The target was a phosphate acetyltransferase from Alphaproteobacteria, or possibly one domain of it: MSTQEIMKYADIDVGFQFPGPTVPVSREMIAEFAAASFDHNPLHWDNEYMEKTRFAGGKQFEDVIGHGLMTYSLMTRAMTDWLWPDMGEHRRLETRFRKPIYPGDEITIQGEVVDKRETAKGKWLVCNITAKNQRGETVATGDGLAEVLA

The starting design was an 85-residue minibinder: SKKKKLMKLFQKAFKILKKYMKVKQNDDDESTIVMDSDDFKEDKEKLKEIAKQFMIIAFGLSEKEAKKLAKNNDLLILDLFMHFF

Predicted starting complex, target first:
Amino acid sequence: MSTQEIMKYADIDVGFQFPGPTVPVSREMIAEFAAASFDHNPLHWDNEYMEKTRFAGGKQFEDVIGHGLMTYSLMTRAMTDWLWPDMGEHRRLETRFRKPIYPGDEITIQGEVVDKRETAKGKWLVCNITAKNQRGETVATGDGLAEVLA
Amino acid sequence: SKKKKLMKLFQKAFKILKKYMKVKQNDDDESTIVMDSDDFKEDKEKLKEIAKQFMIIAFGLSEKEAKKLAKNNDLLILDLFMHFF
């Protein structure tokens, strides 16, 4: 993990950007995630199924697709990498999936602090997180909440 | 093997997390996943223990070090999994 200097709540500005991981997506990664998550939906492994199946609106995918929870977990890394263990605690993440992820894609996660809130229960950061593929397309967006401990 | 042990730990954590994962299928083929660690309640301790064991095996940490690091992030196991898989 990074050895970044610990920032205190007062030192974190709205607009602060933090990088997440950049990860190549492979068929093996998708398969291992399926095993770990018990998600055996043919969307993620069955090329023949994907060729024959028409989805809502007549949509057809180019290939098997990556797991939404996999992308969710990459966004969790973005929240954790700069906050954990001493600066803050990642509390909540909501991810909306915009486009499928295919084997061979490269996914880059980026985050931004968009609001700061103080409540009786703590000091909070509201973050927007994006996942983009190698073509610059946004494949998912996230709304993250963290409590600052420093 | 080390990888097999870590996979089993994640599988245990995922069975717990599935109870709290809220999945919505929106119109226009977009879906949403939400987890809020405030919902985990008594399962927080189970998830913390799994993350601790994961870090001991994956990073070779002592029990004391792993216990210290396992606090302050109830979703940590997802981060840890994506580092190793």

The site spanned target helices around A36 and from G68 to D81, a loop carrying W84 and P85, and a strand from E89 to F97. The binder paired its second strand with that strand and laid its first and fourth helices against the helical surface. Every structure and outcome here was computed, and none was measured. Residues belong to the binder unless we call them the target's.

We began with S31->R, L78->D and D79->R. S31 had paired with the backbone of target F97, L78 had rested on target Y72, S73 and T76, and D79 had touched target R77 and T80, near the like charge of target D81. Against the starting design, the computed result was flat for binding. R31 added packing on target F97 and R79 formed a salt bridge with target D81, but D78 held only target T76, so gains and losses may have cancelled.

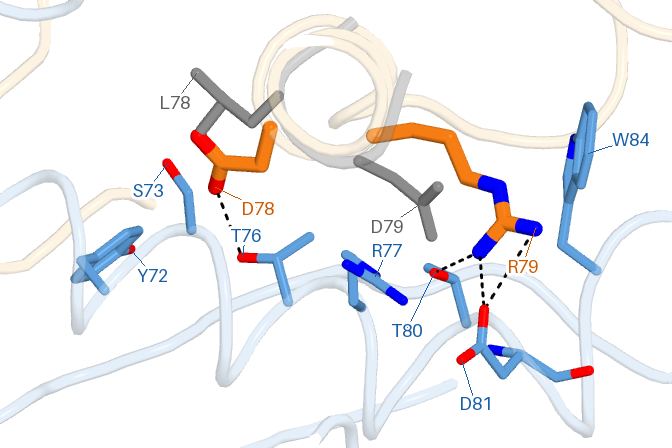
D79->R and L78->D near target Y72, T76 and D81, with old side chains gray, new ones orange and target residues blue. The close-ups each come from a single predicted structure, whose polar contacts are dashed; the text goes by what most predictions agree on, which may be fewer bonds.

Next came F14->L, E30->N and L69->F. F14 had touched target S37 and L69, E30 had formed salt bridges with target R96 and R98, and the binder's L69 had lain on target W84 and P85. The predicted outcome was no real change. Both hydrophobic replacements kept their partners, while N30 lost the salt bridges, which suggested that they contributed little.

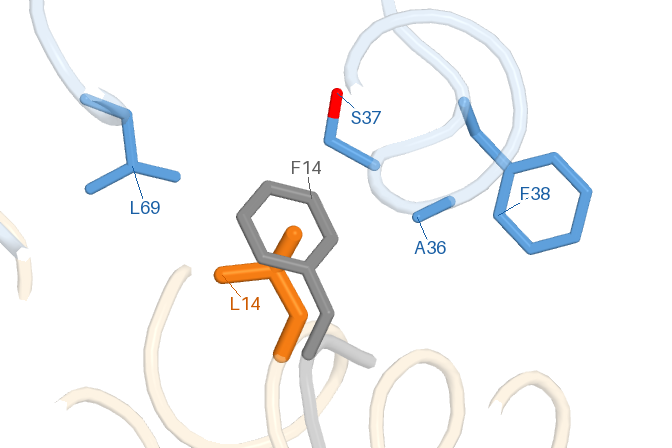
F14->L beside target A36, S37, F38 and L69.

Another candidate combined V34->T, L75->F and D79->Y. V34 had leaned on target E94, L75 on target H90, and D79 on target R77 and T80. The prediction marked it as probably a better binder, and it became the current lead. T34 hydrogen-bonded to target E94, F75 extended to target R91, and Y79 reached target W84 and hydrogen-bonded to target D81. Broader aromatic packing and relief of charge repulsion may both have helped.

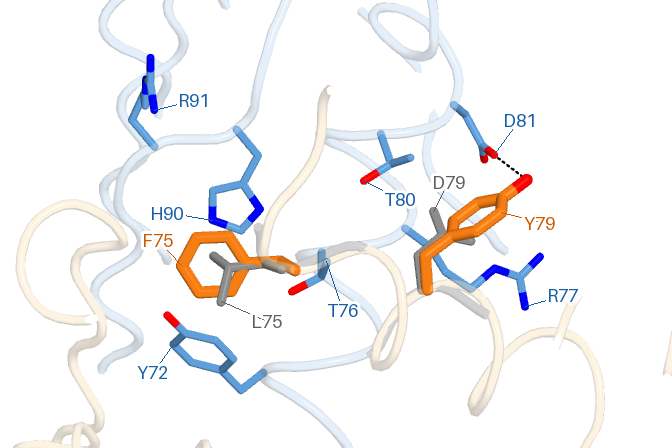
D79->Y and L75->F among target R77, T80, D81, H90 and R91.

From there we tried K15->H, L69->N and F81->W. K15 had touched target F38, L69 target W84 and P85, and F81 target F33 and A36. Computed binding stayed level with the current lead. H15 lost steady contact, N69 kept only its packing on target W84, and W81 covered the same patch as before, apparently gaining little from its larger ring.

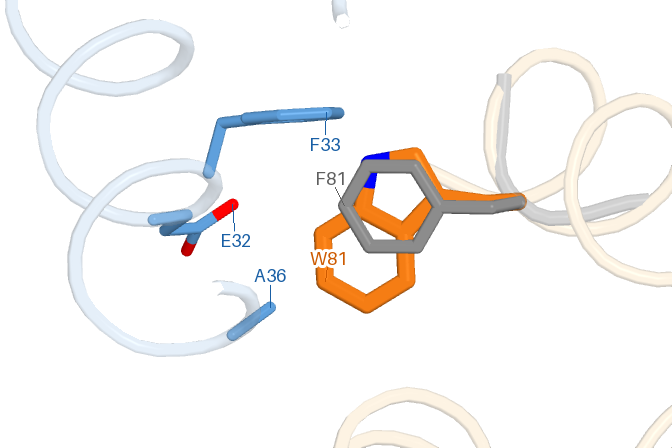
F81->W against target E32, F33 and A36.

Then came T34->V, K44->R and F81->A. T34 had hydrogen-bonded to target E94, K44 had sat near the like charge of target R91, and F81 had covered target F33 and A36. Predicted engagement was essentially unchanged. V34 lost the hydrogen bond and R44 stayed near target R91. A81 made no steady contact, but F85 settled onto target A36, perhaps compensating.

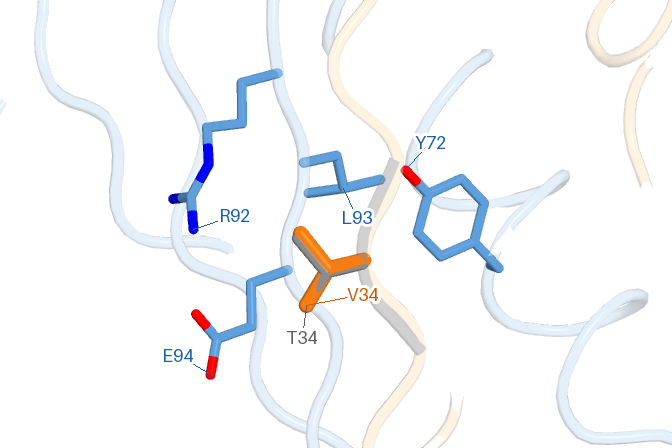
T34->V beside target R92, L93 and E94.

We turned to T32->V, L76->A and F81->Y, whose original residues had touched target R96, target W84, and target F33 and A36, respectively. This was probably a neutral change, by the prediction. V32 added target E94, Y81 kept its patch, and even the small A76 reached target W84, so bulk at 76 seemed dispensable.

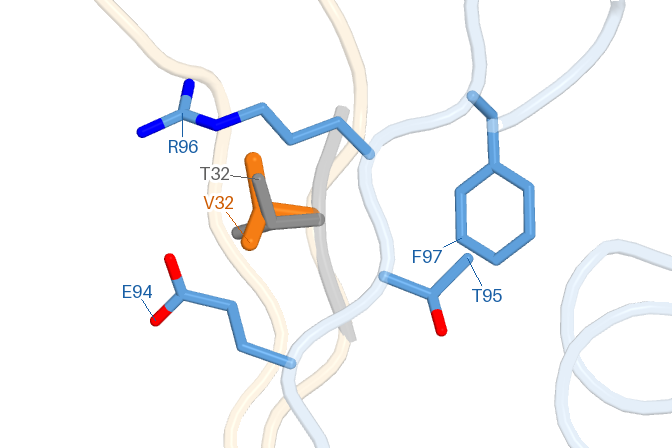
T32->V along target E94 to F97.

The next replacements were F10->H, K18->R and N73->H. F10 had only grazed target A36, K18 had hydrogen-bonded to the backbone of target S37 and F38, and N73 to target T80. The computed effect on binding was flat. H10 bonded to the backbone of target A36 and H73 to target P85 and E89, but R18 lost its hydrogen bonds, possibly making an even trade.

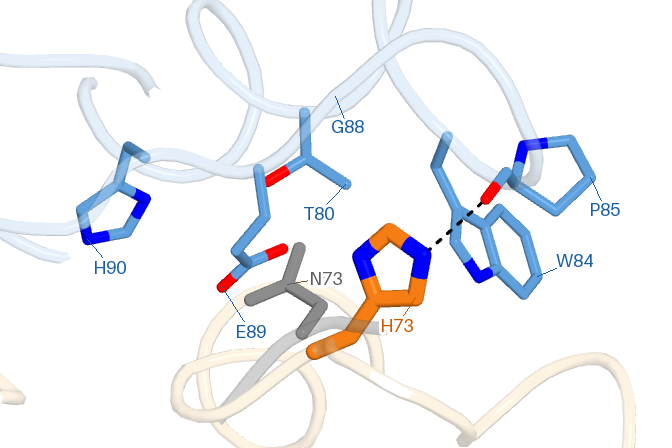
N73->H near target T80, W84, P85 and E89.

We revisited T34->V and F81->A, now with N73->S. The old residues had contacted target E94, target F33 and A36, and target T80, respectively. Again the predicted outcome was no change. Positions 34 and 73 lost their hydrogen bonds, and F85 once more touched target A36 as A81 withdrew. The bond from T34 therefore looked unlikely to explain the earlier gain alone.

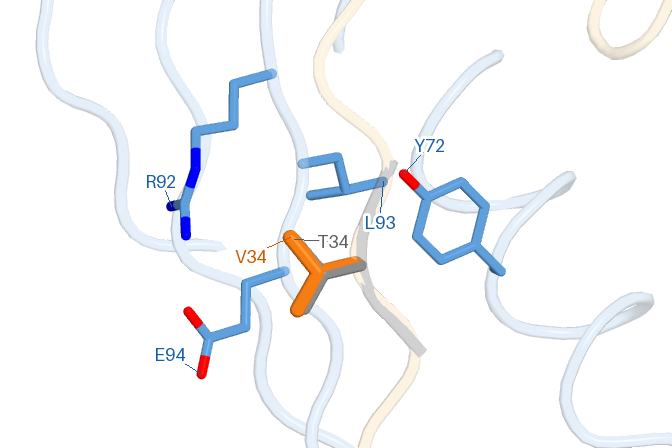
T34->V near target Y72, R92 and E94.

Then we tried Y20->K, K44->R and H83->Q. Y20 had made no lasting contact, K44 had been near target R91, and H83 had brushed target R77. The model rated this a probable improvement in binding, and all three were carried into the current lead. Q83 hydrogen-bonded to target R77, while K20 and R44 had no steady target partner. The new bond was a plausible contributor, especially as K44->R had appeared in a neutral candidate, but nothing isolated it.

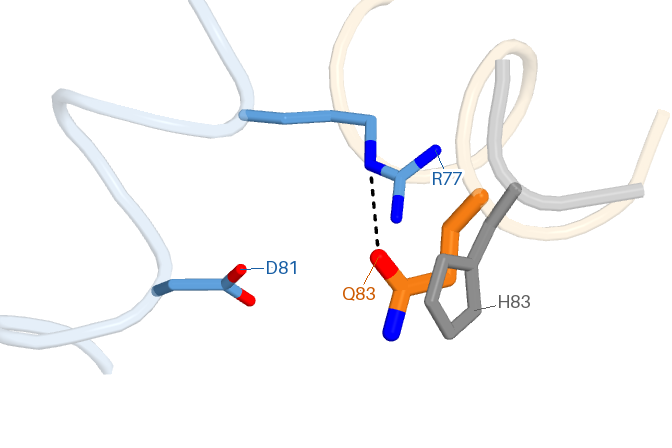
H83->Q beside target R77 and D81.

On that background came Q11->F, S37->W and N72->Y. The side chains of Q11 and S37 had hydrogen-bonded to the backbone of target A35 and R91, respectively, and N72 had made backbone hydrogen bonds with target E89 and R91. Against the current lead, the computed result was negative for binding. All three aromatics found packing, but those bonds disappeared, although W37 kept its backbone pairing. Compact polar residues probably suited these spots better.

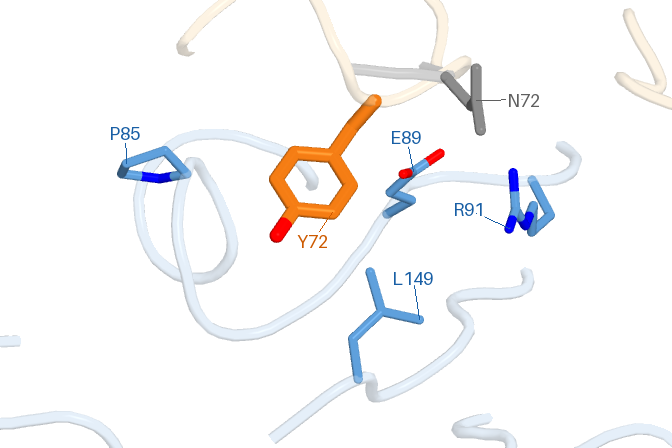
N72->Y near target P85, E89 and R91.

Another candidate carried F10->L, S31->F and N73->K, at positions that had touched target A36, F97 and E89, respectively. Predicted engagement held steady. L10 kept its contact, F31 packed on target F97, and K73 formed a salt bridge with target E89. F75 lost target R91, which may have offset these additions.

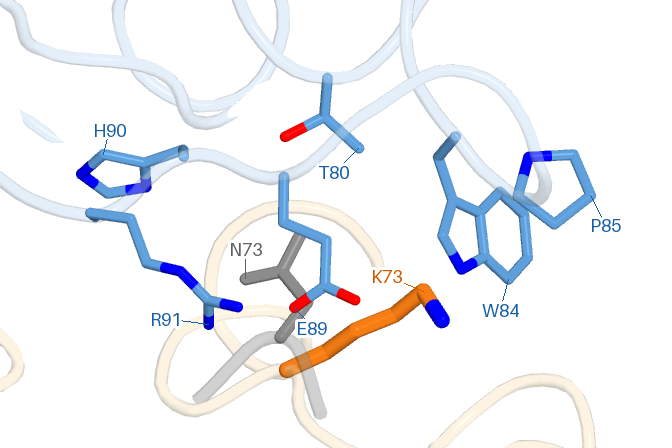
N73->K near target W84, P85 and E89.

We moved to T34->S, K71->R and L76->W. T34 had touched target R92 and E94, K71 had lain on target P85 with a salt bridge to target D86, and L76 had met target W84. The prediction was a probably weaker binder. S34 lost its hydrogen bond, R71 switched its salt bridge to target E89, and W76 added target T80. M55 lost target W84 and L69 lost target P85, suggesting that the larger side chains had disturbed the fit around this loop.

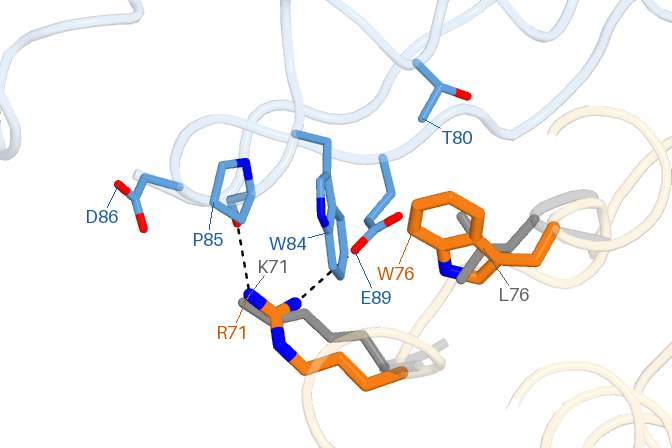
K71->R and L76->W around target W84, P85, D86 and E89.

Next were E30->D, F75->Y and F81->Y. E30 by now only skimmed target F97 and R98, F75 lay on target H90 and R91, and F81 on target F33 and A36. Computed binding was about level with the current lead. D30 formed a salt bridge with target R96, and Y75 bonded to the backbone of target R91. Both tyrosines preserved the ring packing, which may have mattered more than the polar additions.

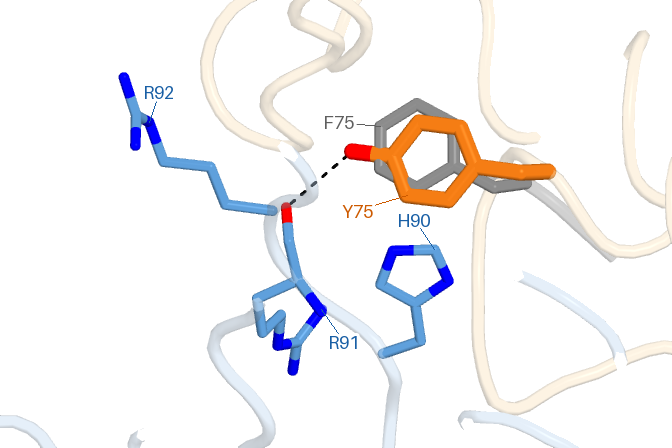
F75->Y against target H90, R91 and R92.

We then combined E30->L, L69->V and K71->M. E30 had been marginal, L69 had covered target W84 and P85, and K71 had held target P85 and D86. The predicted outcome for engagement was a loss. L30 paired with the backbone of target F97, but V69 lost target P85 and M71 gave up both partners. Since other replacements at 30 and 69 had been tolerated, losing the lysine was a reasonable suspect.

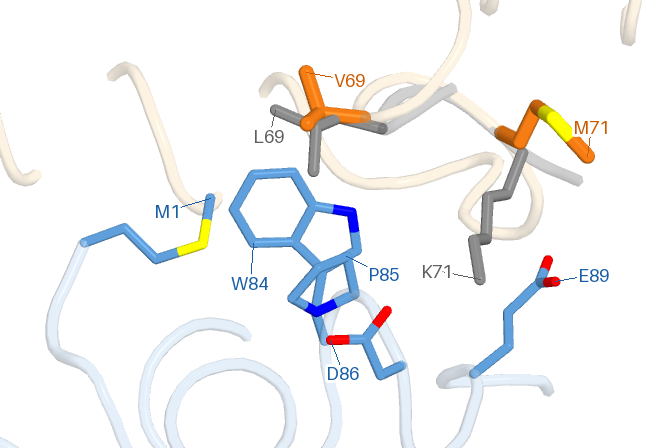
L69->V and K71->M near target W84, P85 and D86.

Then came I33->S, F75->N and Y79->L. I33 had nestled among target L69, Y72 and F97, F75 had covered target H90 and R91, and Y79 had spanned target R77, T80, D81 and W84. This was predicted to be a far worse binder. The model could not place it reliably, so no new contacts could be read. Shrinking three large side chains probably removed too much packing, and serine seemed ill suited to the hydrophobic pocket, though blame could not be apportioned.

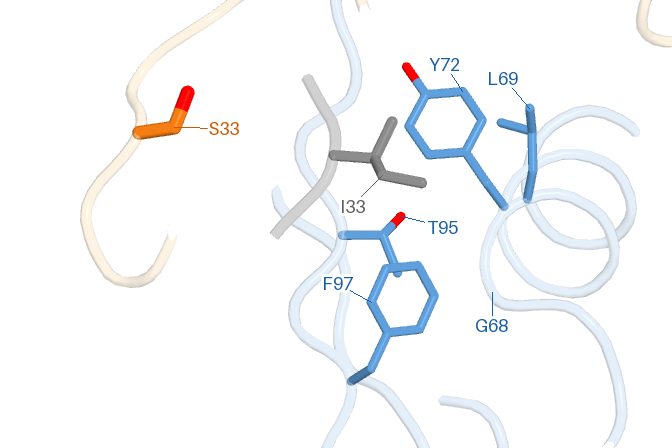
I33->S laid onto the earlier design's pose, among target L69, Y72 and F97.

We also tried M7->R, F10->W and F75->L. M7 and F10 had rested on target A36, and F75 on target H90 and R91. The computed comparison with the current lead was negative for binding. R7 and W10 still touched target A36, but L75 reached only target H90, and M82 and Q83 lost their hydrogen bonds to target R77. Thinner contact in both areas may have been responsible.

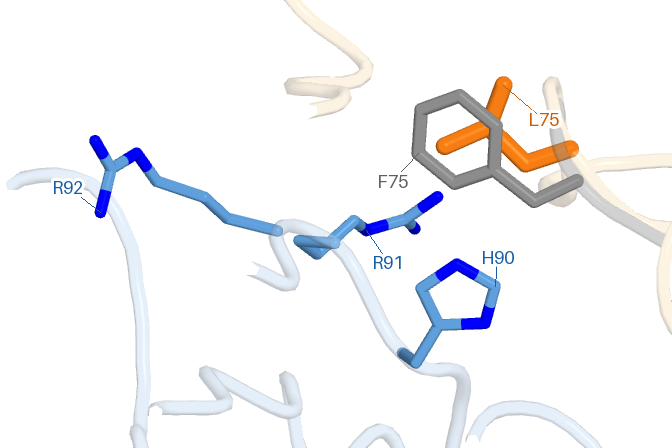
F75->L beside target H90, R91 and R92.

Another candidate brought D36->Q, N72->H and L78->S. D36 had formed a salt bridge with target R92, N72 had bonded to target E89 and R91, and L78 had packed on target Y72 and T76. Predicted engagement fell. Q36 traded the salt bridge for a hydrogen bond, H72 kept only target E89, and S78 lost target Y72. Because L78->D had appeared in a neutral candidate, the other two replacements seemed likelier causes.

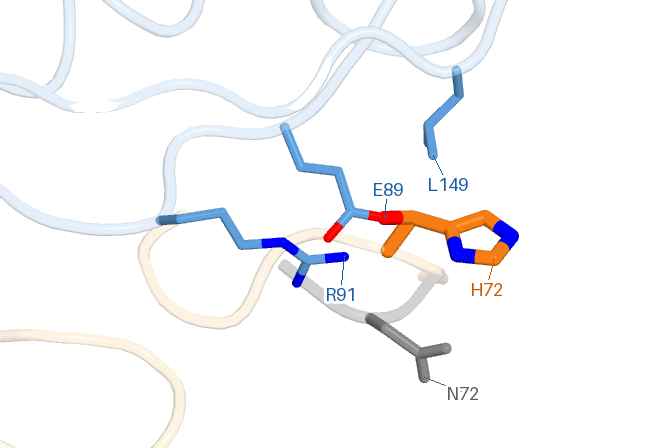
N72->H near target E89, R91 and L149.

The best design overall, predicted to bind better than the start and with a confidently modelled interface, carried Y20->K, V34->T, K44->R, L75->F, D79->Y and H83->Q: SKKKKLMKLFQKAFKILKKKMKVKQNDDDESTITMDSDDFKEDREKLKEIAKQFMIIAFGLSEKEAKKLAKNNDFLILYLFMQFF

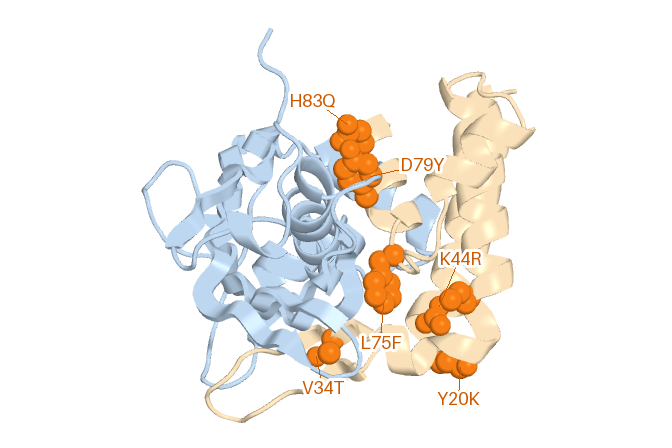
The final complex, with the target pale blue, the binder pale orange and side chains that differ from the start as orange spheres.

So what did this target want? The predictions favored backbone pairing from binder positions 31 to 37 along target R91 to F97, with hydrophobic I33 in the pocket of target L69, Y72 and F97. They favored an aromatic at 75 over target H90 and R91, tyrosine at 79 near target D81 and W84, and glutamine at 83 beside target R77. They also favored keeping polar Q11, S37 and N72, along with D36 opposite target R92 and K71 opposite target D86.

Positions 30, 31, 73 and 81 tolerated variety, and extra contacts there brought no predicted gain. The changes to avoid appeared to be bulky rings in place of compact hydrogen-bonding residues, crowding around target W84, and smaller side chains at 33, 75 and 79. Since every candidate changed three residues together, these preferences remained inferences about any single position.